# A minibinder against a BolA/IbaG family protein

A tyrosine, offering both an aromatic ring and a hydroxyl group, stood on a helix in the binding site of this target, the BolA/IbaG family iron-sulfur metabolism protein of Buchnera aphidicola.

Target sequence: MKKIIKSLLLKAIPLKKVYIKGDDYHLIIIAIGKIFINKNERERQQKIYSPLKTLILSNKIHALTIETYSPKEWEEYEKKNKI

The starting design was a helical minibinder of 68 residues: MSPARRRFLRAFRRFRREVRRARSVEEILVIGGLYIAELFRGSDADIYRANKFFQDSVRAAERREAAQ

All structures and effects on binding were computed by structure prediction, and none was measured.

That tyrosine, the target's Y49, met binder residues F40, D44 and I47. Around it, the binder's second helix lay against target H26, I56, L57 and H62, while its third helix reached target E41, R42, Q45 and Q46 on a helix and A63, T65 and I66 on a strand. Each design added one mutation to the running best and was compared with it.

## The second helix and the strand edge

The first mutation, L34R, replaced a leucine on the binder's second helix that had no steady contact with the target. The modelled interface improved, and R34 was carried forward. The arginine found no lasting partner either, so the contacts did not explain the gain.

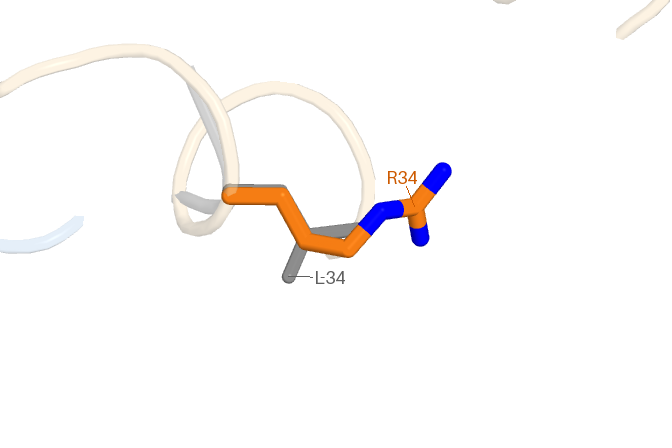
Binder mutation L34R, with the old side chain in gray and the new in orange; target residues, blue in the close-ups, were too distant to be drawn here. Each close-up shows one of several predicted models, with close polar atoms joined by dashes; the description keeps to bonds found in a majority of the models.

Binder F40, which rested against target Y49 and I56, was changed to asparagine. The calculation strongly disfavored F40N and could no longer place the binder with confidence. A small polar amide probably could not cover the nonpolar surface that the ring had spanned.

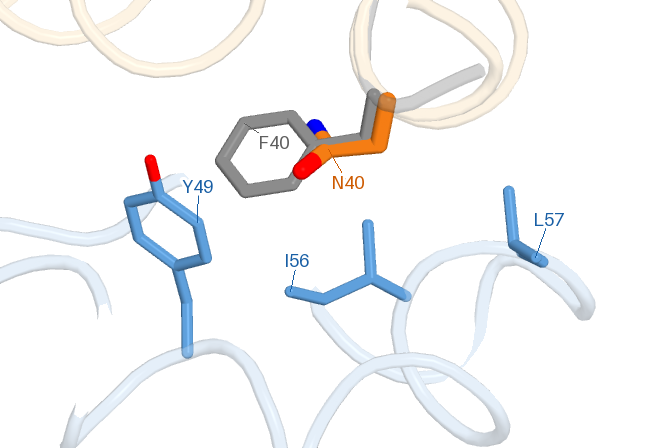
Binder mutation F40N with target Y49, I56 and L57.

Q55E altered a third-helix glutamine that lay against target T65 and hydrogen-bonded to target Q45 and the backbone of I66. Binding was predicted to diminish sharply, and no reliable pose emerged. Glutamate has nearly the same shape, which suggested that the added charge or the loss of a hydrogen-bond donor was responsible.

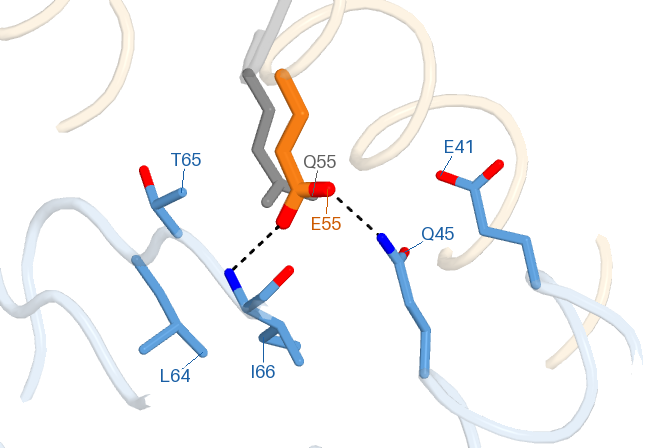
Binder mutation Q55E with target Q45, T65 and I66.

In R41M, methionine replaced a binder arginine that leaned on target L57. The modelled interface deteriorated greatly, leaving the binder's position uncertain. Methionine ordinarily suits a leucine neighbor, so that contact alone did not account for the loss.

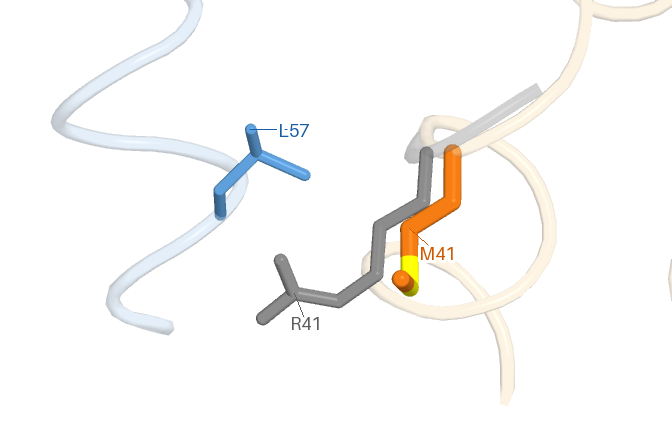
Binder mutation R41M beside target L57.

F54Y added a hydroxyl to the binder ring that covered A63 on the target's strand. This design was heavily disfavored by the calculation and had no dependable pose. The hydroxyl may have been forced into a snug spot with no hydrogen-bond partner to replace water.

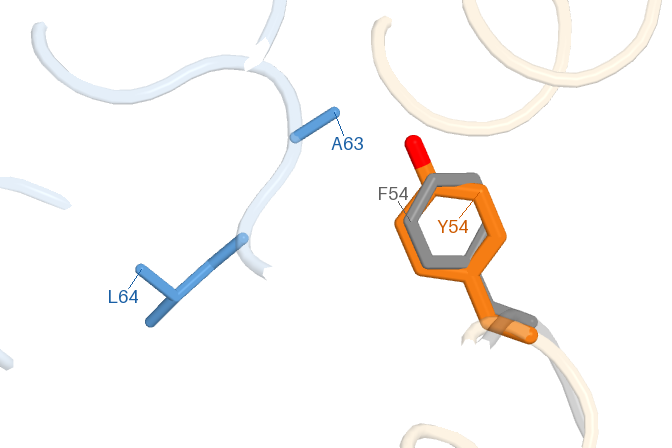
Binder mutation F54Y with target A63 and L64.

## Between the tyrosine and the strand

I47V shortened a binder isoleucine that sat against target Y49. It was predicted to diminish binding. Valine still touched Y49, but a hydrogen bond from binder D44 to that tyrosine disappeared. The extra carbon of isoleucine probably gave a closer fit against the ring.

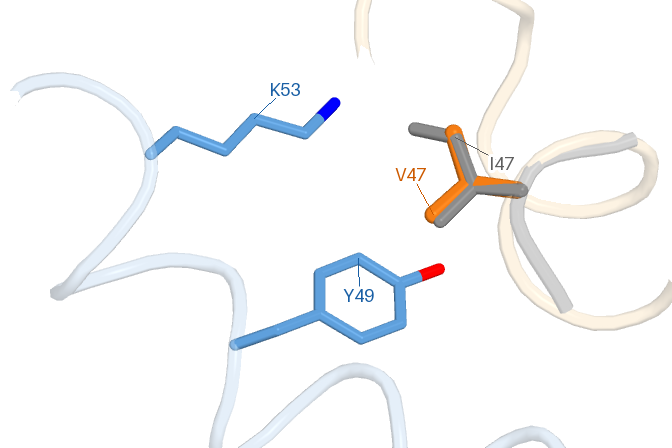
Binder mutation I47V with target Y49 and K53.

Q55Y put an aromatic ring in place of the binder glutamine that engaged target Q45, T65 and the I66 backbone. The modelled interface deteriorated severely, and the binder could not be confidently located. Although tyrosine can form hydrogen bonds, its bulky, rigid ring presumably could not reproduce the amide's geometry.

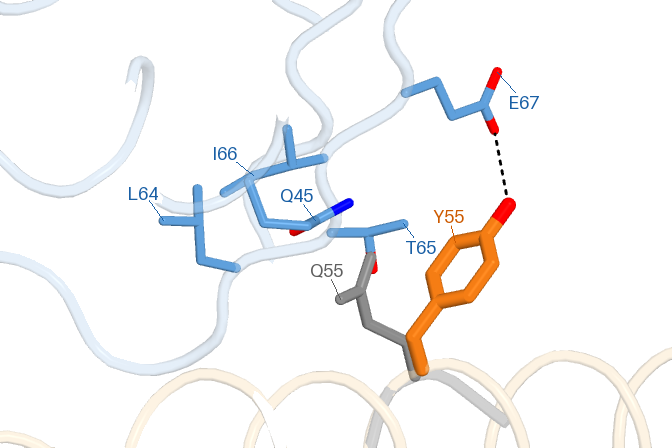
Binder mutation Q55Y with target Q45, L64, T65, I66 and E67.

Binder N51, hydrogen-bonded to the backbone of target L64, was lengthened to glutamine. The calculation favored N51Q, and Q51 joined R34 in the running best. The bond to L64 persisted, while a backbone-to-backbone bond between binder G33 and target H62 was lost, as was a bond from binder D44 to target Y49. The longer amide may have reached the strand more comfortably, though the contacts offered no clear reason for the gain.

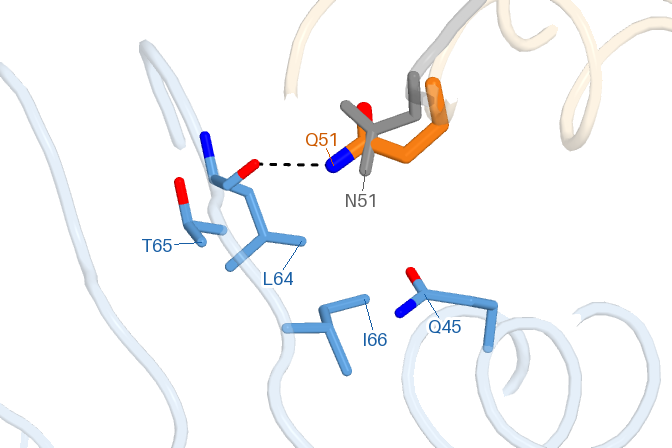
Binder mutation N51Q with target Q45, L64, T65 and I66.

F40I exchanged the binder ring lying on target Y49 and I56 for a branched aliphatic side chain. Predicted binding fell steeply, with no trustworthy pose. Taken with the asparagine result, this implied that the position needed the breadth of an aromatic ring, and that hydrophobicity alone was insufficient.

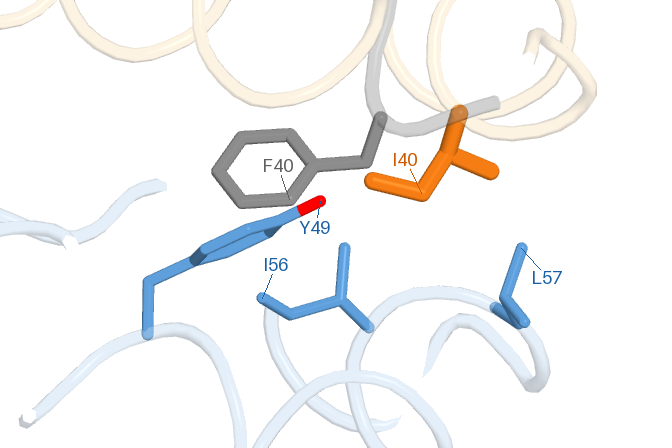
Binder mutation F40I with target Y49, I56 and L57.

## Polar contacts along the third helix

In the running best, binder D44 touched and hydrogen-bonded to target Q46, formed a salt bridge with target K53, and bonded to target Y49 through its own backbone. The mutation D44Y was strongly disfavored by the calculation. No convincing arrangement of the complex remained, perhaps because a large neutral ring both removed the charge pair and crowded a polar site.

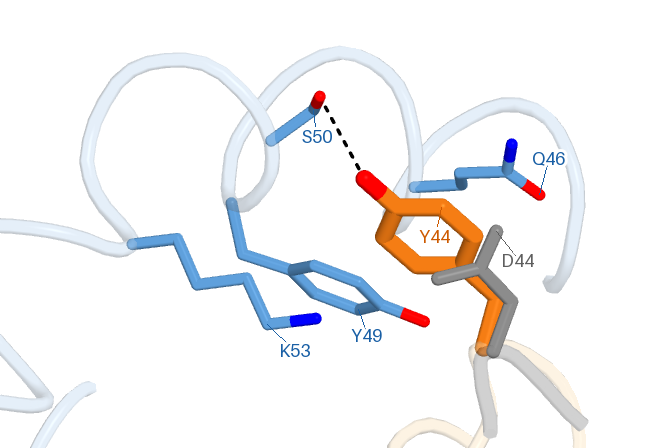
Binder mutation D44Y with target Q46, Y49, S50 and K53.

Q51V removed the binder amide that reached the backbone of target L64. The modelled interface deteriorated markedly. Valine settled against target Y49 instead, but its side chain cannot form hydrogen bonds. Since asparagine and glutamine had both bonded to L64, that link appeared to be worth more than the new nonpolar contact.

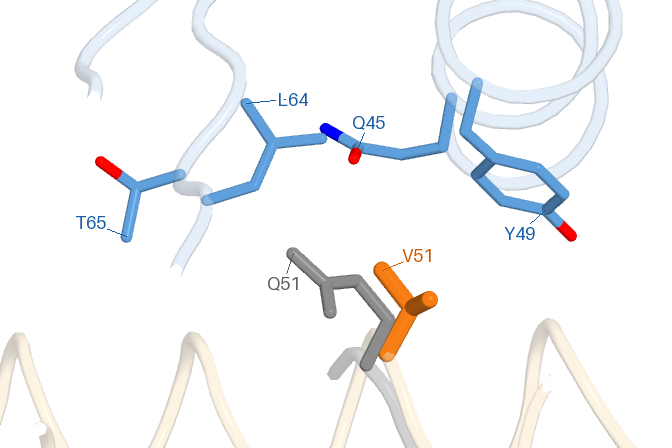
Binder mutation Q51V with target Q45, Y49, L64 and T65.

D44K reversed the charge of the binder aspartate that engaged target Q46, Y49 and K53. It was predicted to diminish binding greatly, and the pose became unreliable. Repulsion from K53 was plausible, but the similar result with neutral tyrosine pointed to the loss of the short acidic side chain as the shared cause.

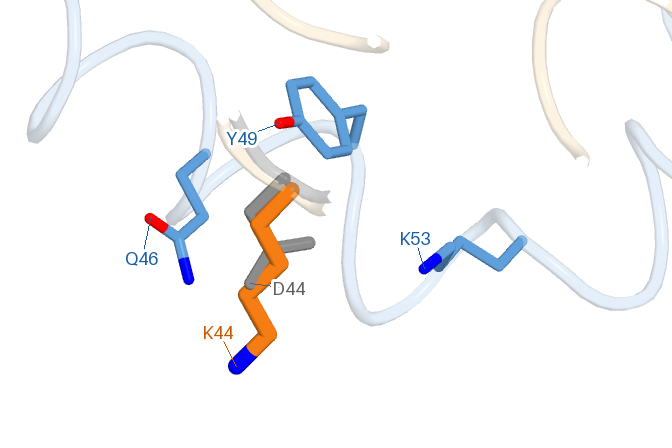
Binder mutation D44K, laid onto the earlier design's pose, with target Q46, Y49 and K53.

Binder Y48 lay across E41, R42 and Q45 of the target's helix, and Y48L replaced it with leucine. The calculation disfavored this design by a wide margin and gave it no secure placement. Long polar side chains have carbon stems on which a flat ring can rest, and leucine was probably too small to span them.

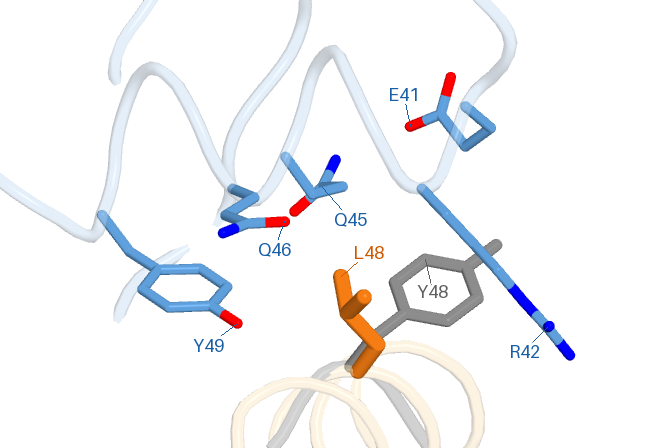
Binder mutation Y48L with target E41, R42, Q45, Q46 and Y49.

Q55R introduced a long, positive side chain where the binder's glutamine touched target T65 and bonded to the I66 backbone. Computed binding dropped sharply, and the binder had no well-defined position. With glutamate, tyrosine and arginine all disfavored, the strand edge seemed to call for a neutral amide here.

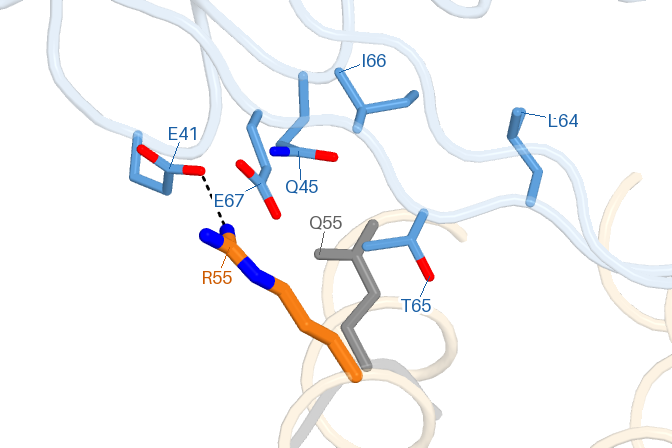
Binder mutation Q55R with target E41, Q45, T65, I66 and E67.

## Nonpolar contacts along the third helix

I47M gave the binder a longer, unbranched side chain in place of the isoleucine on target Y49. The modelled interface deteriorated greatly. Methionine touched both Y49 and K53 of the target, and the backbone of binder Y48 gained a hydrogen bond to Y49, but the salt bridge from binder D44 to K53 vanished. As valine had also cost D44 an interaction, isoleucine seemed to fill this space without disturbing its polar neighbors.

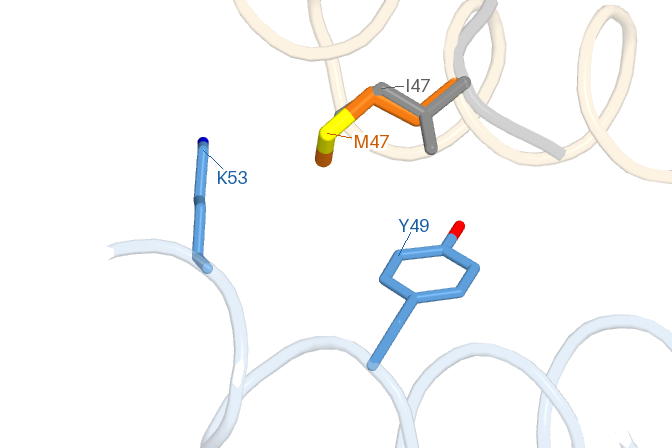
Binder mutation I47M with target Y49 and K53.

F54Q swapped the binder ring over target A63 for an amide. A large loss of binding was predicted. Glutamine only grazed A63, and binder Q55 lost its hold on target T65 and I66, while binder D44 traded its backbone bond to target Y49 for a side-chain one. Together with F54Y, this suggested that a wholly nonpolar ring helped seat the helix against the strand.

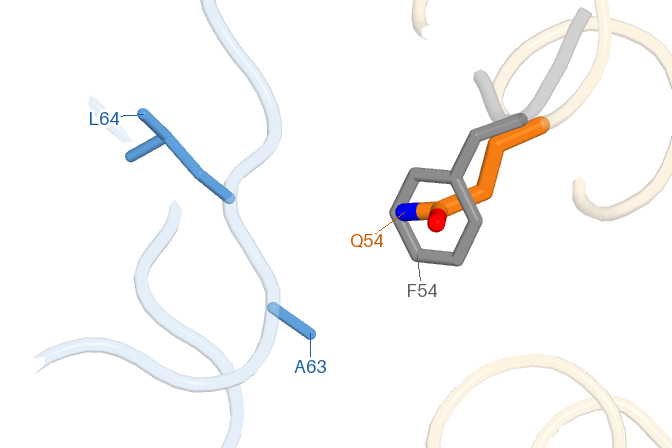
Binder mutation F54Q with target A63 and L64.

## The target's loops and the periphery

L29V shortened a leucine on the binder's second helix that rested on H26 in a target loop. The mutation was predicted to boost binding, and V29 entered the running best. Valine kept the contact with H26 and added one with target Y25, so its compact, branched shape may have fitted the pair of rings better.

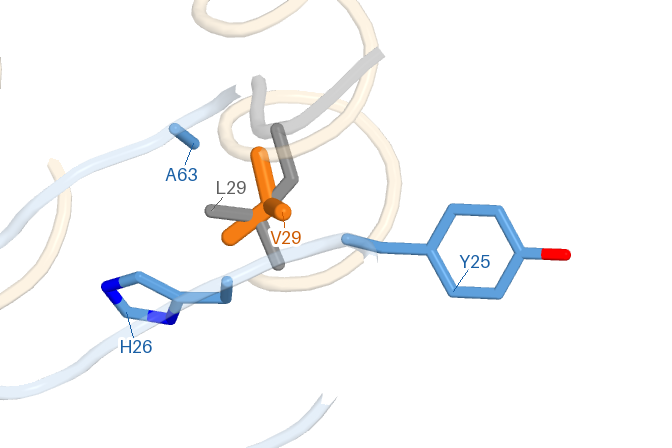
Binder mutation L29V with target Y25, H26 and A63.

A37L enlarged a binder alanine that, in the running best, only brushed target I56, L57 and N59. The calculation strongly disfavored it and yielded no confident complex. Light contact evidently did not mean spare room, and leucine probably pushed the two surfaces apart.

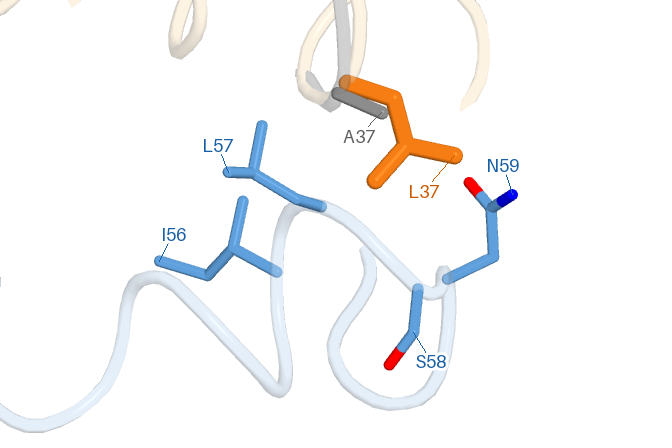
Binder mutation A37L, laid onto the earlier design's pose, with target I56, L57, S58 and N59.

R5K exchanged one basic residue for another on the binder's first helix, where arginine had no persistent target contact. The modelled interface was essentially unchanged, and the mutation was not kept. Lysine likewise made no steady contact, consistent with a position outside the interface.

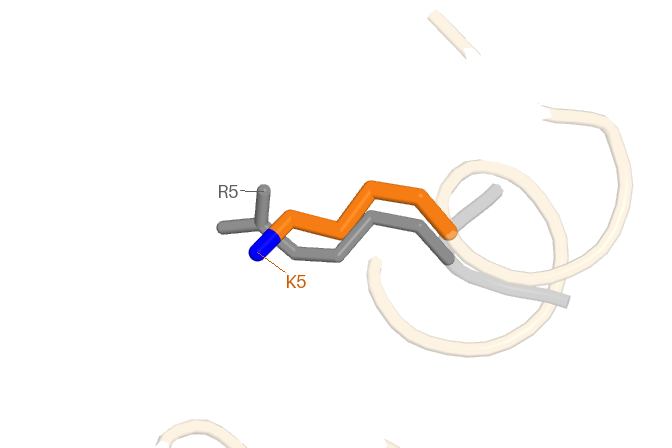
Binder mutation R5K, with no target residue near enough to be drawn.

## The interface as a whole

The best design overall carried L34R, N51Q and L29V. The calculation favored it far above the starting design and predicted its interface with confidence.

Final sequence: MSPARRRFLRAFRRFRREVRRARSVEEIVVIGGRYIAELFRGSDADIYRAQKFFQDSVRAAERREAAQ

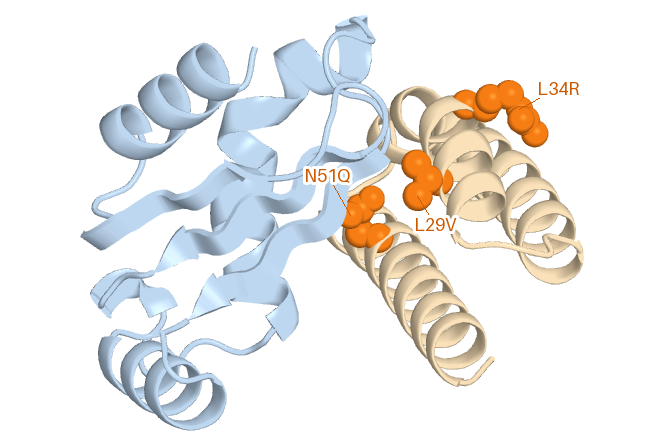
The whole final complex, with the target in pale blue, the binder in pale orange and the side chains that differ from the start as orange spheres.

Around the target's Y49, the predictions favored a binder with phenylalanine at 40 spanning Y49 and I56, isoleucine at 47 against the tyrosine, and aspartate at 44 pairing with Q46 and K53. They also favored a broad ring at binder position 48, lying across target E41, R42 and Q45. Along the target's strand, they favored neutral amides at binder positions 51 and 55, with glutamine the best tried at both, bonding to the backbone of L64 and I66, and a nonpolar phenylalanine at 54 covering A63.

On the binder's second helix, the predictions preferred a compact valine at 29 against target Y25 and H26, a small residue at 37, and arginine at 34 and 41, although the contacts explained neither arginine. They argued against removing the rings at binder positions 40, 48 and 54, adding polarity at 54, placing charge or bulk at 55, resizing 47, and giving up the acid at 44 or the hydrogen bond at 51.